Substitutions in a minibinder against a Nonomuraea DNA ligase

The difficulty with this site on the ATP-dependent DNA ligase from Nonomuraea is its mixed chemistry. Leucines and prolines lie among acidic side chains and a few basic ones, so a binder must cover nonpolar surface without stranding charged groups away from water. All structures and outcomes here are model predictions, and none comes from an experiment.

The target, possibly a single domain of the enzyme: MKNLTAREIVVGGWKPGKGRRSGGIGSLVMGVFTPDGLTYVGHVGTGFTDADLEELHDLLGPLEVGHSPFTHPVPWRNRWVRPDLVGEVAYTMWTDERRLRHPVWRRLRPDKLPAEVTL

The 70-residue starting binder: MLEDIKDYRAVSMKPEDKSSKYQPLSNNERFRQMKNAELYLEKKPNKDGLYKGKVKDSKGNIYIGFFYKL

At the outset, the binder's first strand runs past target L59, P62 and P110, while binder K47 pairs with target D52 and E55. Each mutant is made from the reference, meaning the best design so far, and compared with it.

P24->T, in a binder loop, makes no predicted difference. Proline and threonine both only graze target R82. Binder Y22 gains contact with target V65 and binder D48 with target E55, to no evident benefit, so P24 stays.

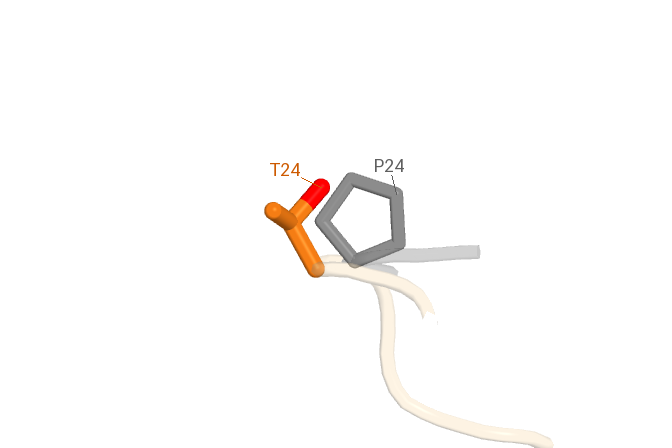
P24->T with the old binder laid onto the new pose, old side chain gray and new orange; target residues, blue in these close-ups, are too distant to be drawn. Here and below, any dashes link polar atoms that lie close in one sampled model; some don't hold up in repeat predictions, and the text doesn't count them.

With S12->L, in the first strand, the binder is about as likely to bind, by the model. Serine touches target L59 and hydrogen-bonds to its backbone. Leucine gives up the bond but extends to target P62 and L63, while binder L50 loses touch with L59. These changes may cancel, and serine remains.

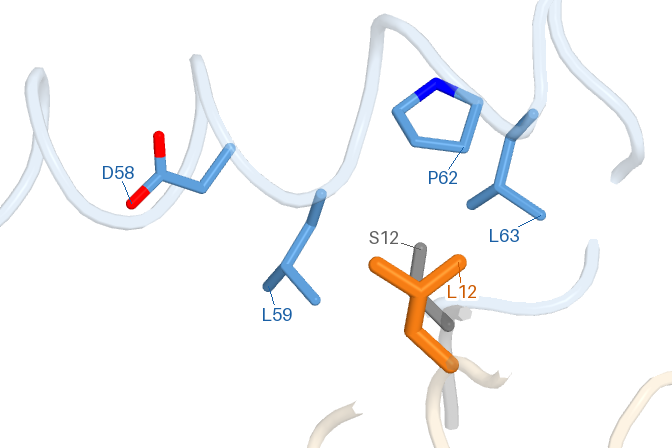
S12->L beside target D58, L59, P62 and L63.

The loop substitution N46->E is a predicted loss. Asparagine hydrogen-bonds to target E55, whereas glutamate makes no lasting contact, and binder K47 loses its salt bridge to target D52. The likely cause is that a hydrogen-bond donor has become a negative charge facing an acidic helix. N46 is retained.

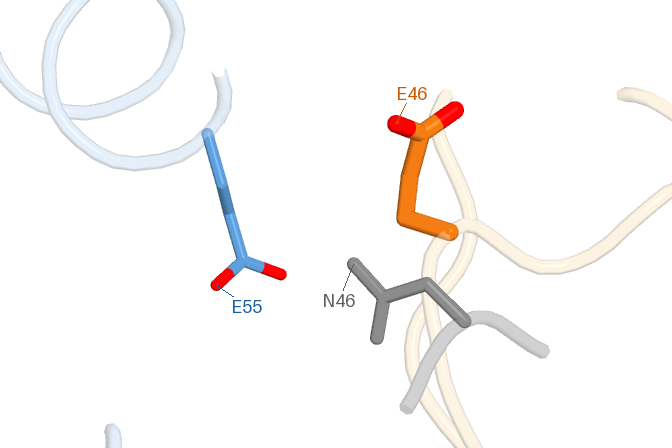
N46->E near target E55.

K21->E/N27->V, in a loop and the first helix respectively, is more likely to bind, by the model. Neither residue at 21 holds a contact. N27 only skims target P62 and L63, but valine rests against target D84 and bonds to it through its own backbone. Binder S20 also gains a hydrogen bond to the target P62 backbone. This mutant cannot separate the two substitutions, and both enter the reference.

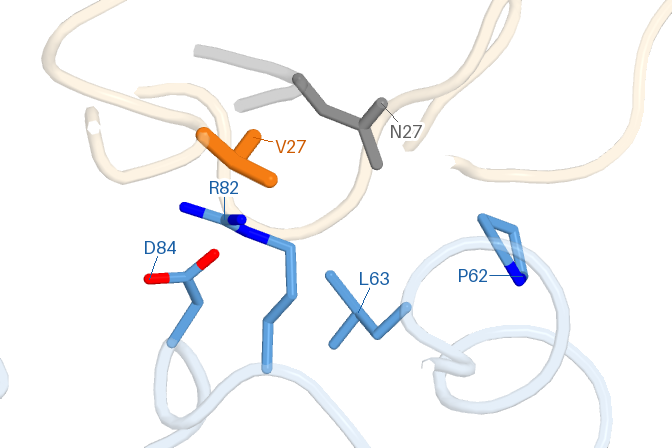
N27->V with target P62, L63, R82 and D84.

V27->K brings a large predicted loss. The contacts with target D84 vanish, and lysine lies against the equally positive target R82. Binder Q23 and L25 lose their backbone hydrogen bonds to R82, and S20 its bond to target P62. A long, charged side chain seems to unsettle the preceding loop, so valine stays.

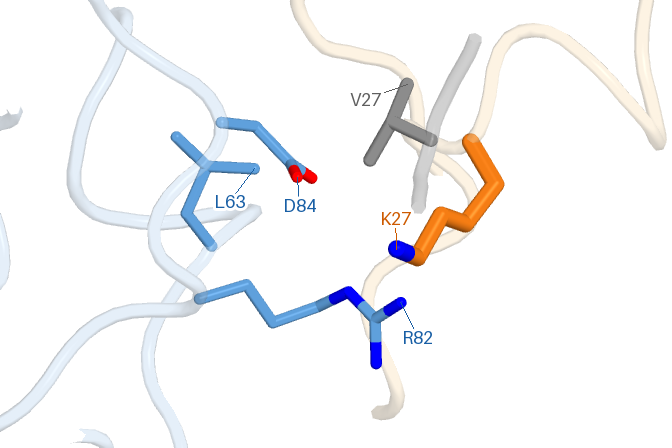
V27->K with target L63, R82 and D84.

M13->F/V27->D, in the first strand and first helix, is much less likely to bind, by the model. Position 13 only brushes target P62 either way. Aspartate forms a salt bridge with target R82, yet the D84 contacts and the backbone bonds from binder Q23 and L25 again disappear. Phenylalanine may share the blame, but the new ion pair does not rescue the mutant. Neither substitution is kept.

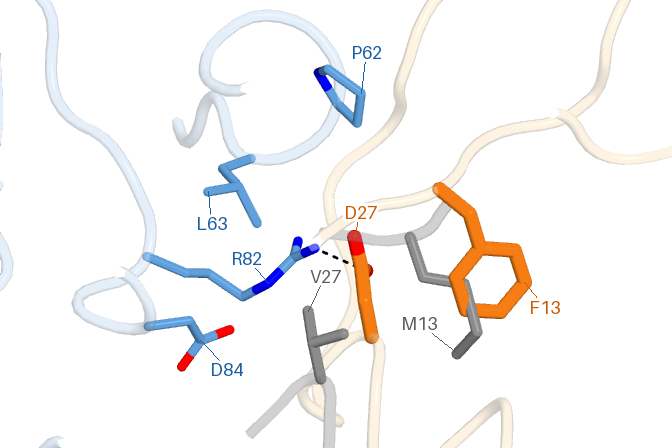
M13->F/V27->D with target P62, L63, R82 and D84.

For the loop substitution D48->I, the prediction is essentially unchanged. Isoleucine keeps the contacts with target E55 and L108 and removes a negative charge near target D52 and E55. However, several hydrogen bonds go, including binder N46 to target E55 and binder R9 to target P110, which may offset that relief. D48 remains.

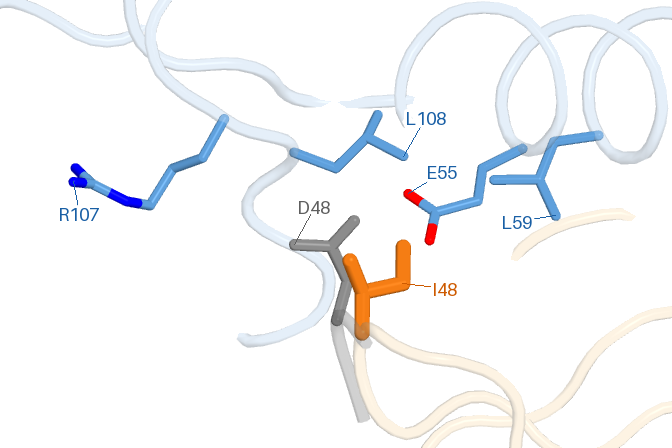
D48->I among target E55, L59, R107 and L108.

Q23->L, also in a loop, gives a predicted gain. Glutamine bonds to target R82 through its backbone, while leucine hardly reaches it. Instead binder E21 makes a backbone bond to R82, and binder S20 settles against target L63. The benefit probably comes from how the loop sits, since leucine itself touches so little. L23 joins the reference.

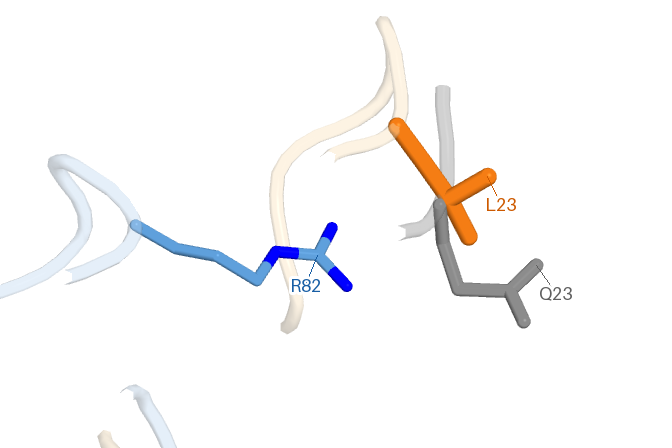
Q23->L next to target R82.

R9->M/D48->V, in the first strand and a loop, produces a large predicted loss. Methionine still touches target L113 but cannot replace arginine's hydrogen bonds to the backbone of target P110 and D111. Valine keeps the contacts with target E55 and L108, but neighboring binder K47 loses its salt bridges. The earlier tolerance of isoleucine at 48 casts suspicion on R9->M, without isolating it. Both are dropped.

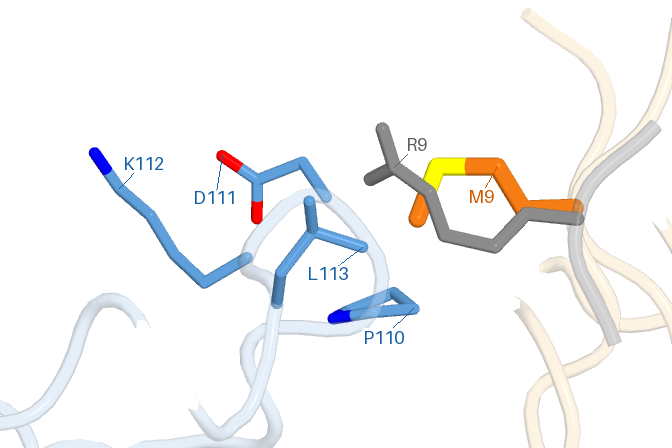
R9->M facing target P110, D111, K112 and L113.

V11->A, in the first strand, leaves the binder less likely to bind, by the model. Valine lightly touches target L63, D84, L85 and P110, and alanine no longer reaches P110. Valine may fill useful space, and its branched side chain also suits a strand better. It stays.

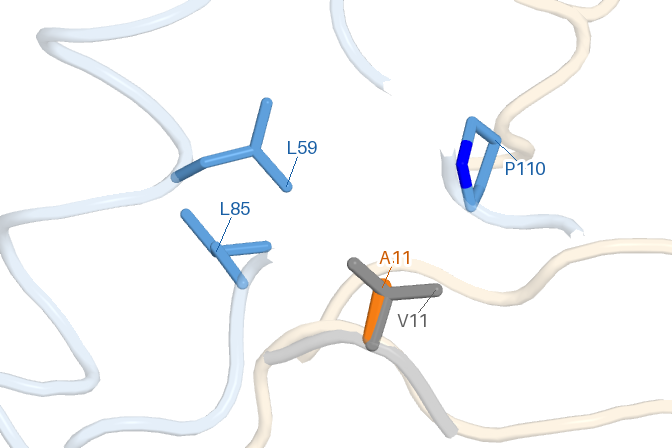
V11->A with target L59, L85 and P110.

In the same strand, R9->L/V11->T results in a large predicted loss. The model cannot place this binder reliably, so there are no new contacts to interpret. Leucine lacks arginine's hydrogen-bond donors, and threonine puts a hydroxyl where valine approached mostly nonpolar residues. Either could matter, and neither is carried forward.

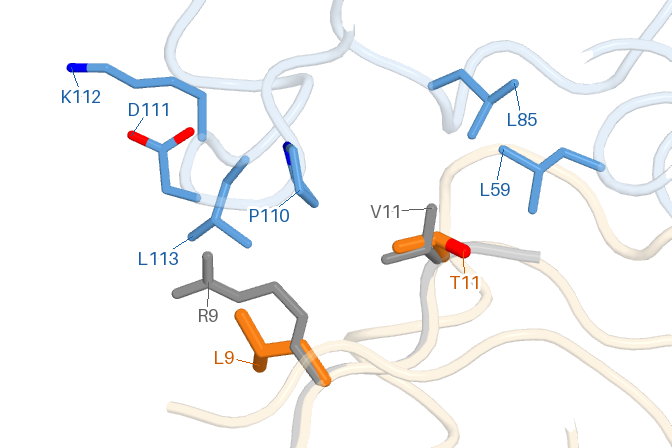
R9->L/V11->T laid onto the reference pose, with target L59, L85 and P110 through L113.

Y68->V, in the fourth strand, amounts to no predicted change. Tyrosine lies against target P110 and D111, and valine against P110 alone. The ring's extra reach appears dispensable, though the reference keeps it.

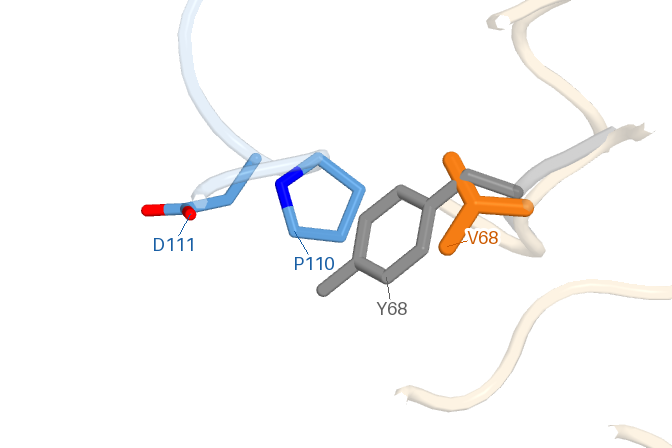
Y68->V beside target P110 and D111.

V27->N restores the starting residue in the first helix and is far less likely to bind, by the model. Valine sits against target R82 and D84, with its backbone bond to D84. Asparagine only grazes target L63 and D84, and binder S20 loses contact with L63. This isolates valine's contribution in the current reference, where it stays. Taken with lysine and aspartate, the result suggests that a compact nonpolar side chain seats this region best, despite its charged neighbors.

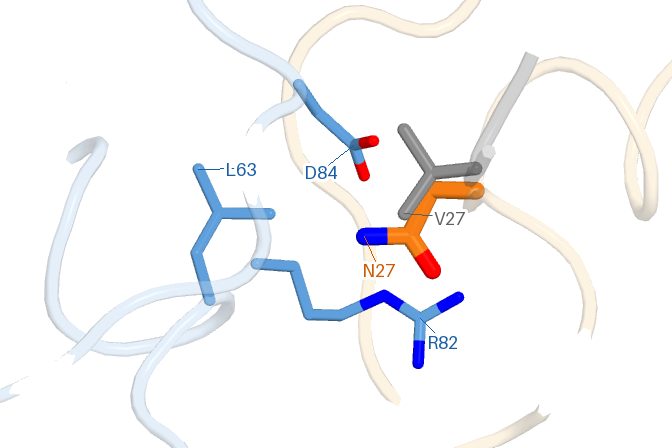
V27->N with target L63, R82 and D84.

With M13->I, in the first strand, there is a predicted loss. Both residues make only glancing contact with target P62 and L63, and binder L23 even gains a backbone bond to target R82. The contacts do not explain the result. Methionine is retained.

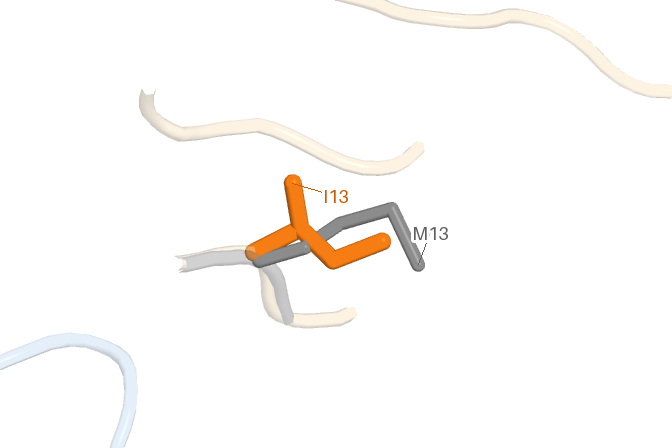
M13->I, with no target residue near enough to be drawn.

One position along, K14->L makes the binder less likely to bind, by the model. Leucine touches target P62 just as lysine does, but binder S20 loses its contacts with target P62 and L63, and binder E21 its bond to target R82. Lysine may help position that loop, and it remains.

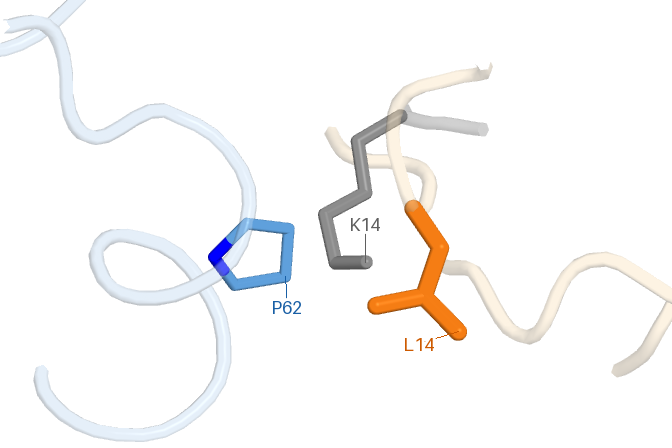
K14->L against target P62.

L50->I, in the third strand, is a predicted gain. Both isomers contact target L59 and P110, but with isoleucine, binder V11 closes onto P110 and binder F66 reaches target P62. Binder D48 also draws away from target D52 and L108. Branching nearer the backbone may let the sheet fit more snugly. I50 enters the reference.

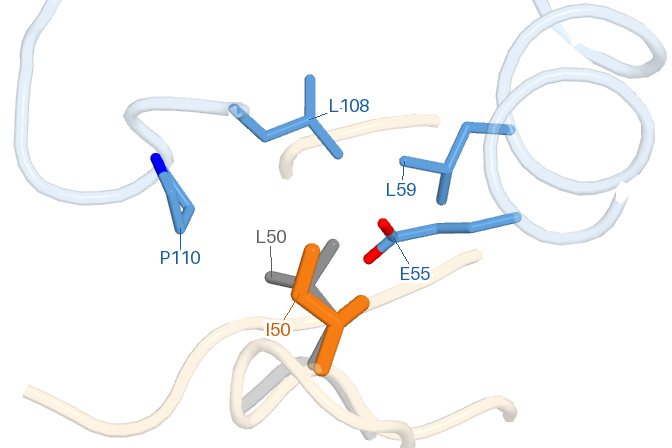
L50->I among target E55, L59, L108 and P110.

The best design overall carries K21->E/Q23->L/N27->V/L50->I. By the model it is far more likely to bind than the start, and its interface is confidently predicted.

Its sequence: MLEDIKDYRAVSMKPEDKSSEYLPLSVNERFRQMKNAELYLEKKPNKDGIYKGKVKDSKGNIYIGFFYKL

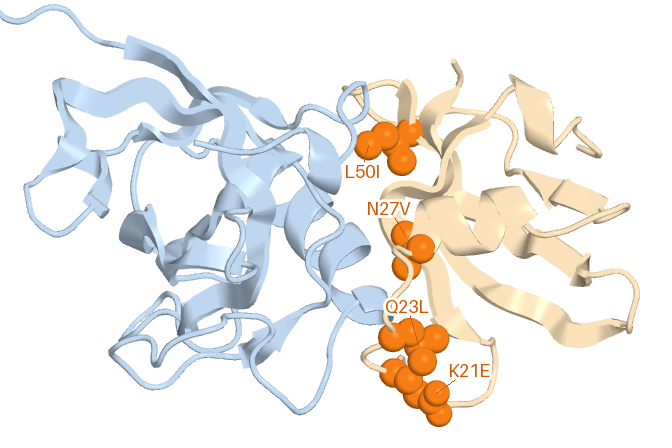
The final complex, target pale blue and binder pale orange, with side chains that differ from the start as orange spheres.

The predictions favor nonpolar coverage of target L59, P62 and P110, supplied by binder V11, I50 and F66, with isoleucine preferred to leucine at 50. At target R82 and D84 they favor valine at binder 27 and leucine at 23, with hydrogen bonding left to the backbone of binder E21, L25 and V27. The glutamate side chain at 21 is never tested alone.

Around the edges, the favored design has binder N46 donating a hydrogen bond to target E55, binder K47 pairing with target D52 and E55, and binder R9 bonding to the backbone of target P110 and D111, although R9 is only ever replaced alongside another residue. Binder M13 and K14 are worth keeping, while 12, 24, 48 and 68 each tolerate the single substitution tried. The predictions argue against polar or charged residues at 27, an acid at 46, shrinking V11, and removing the arginine at 9.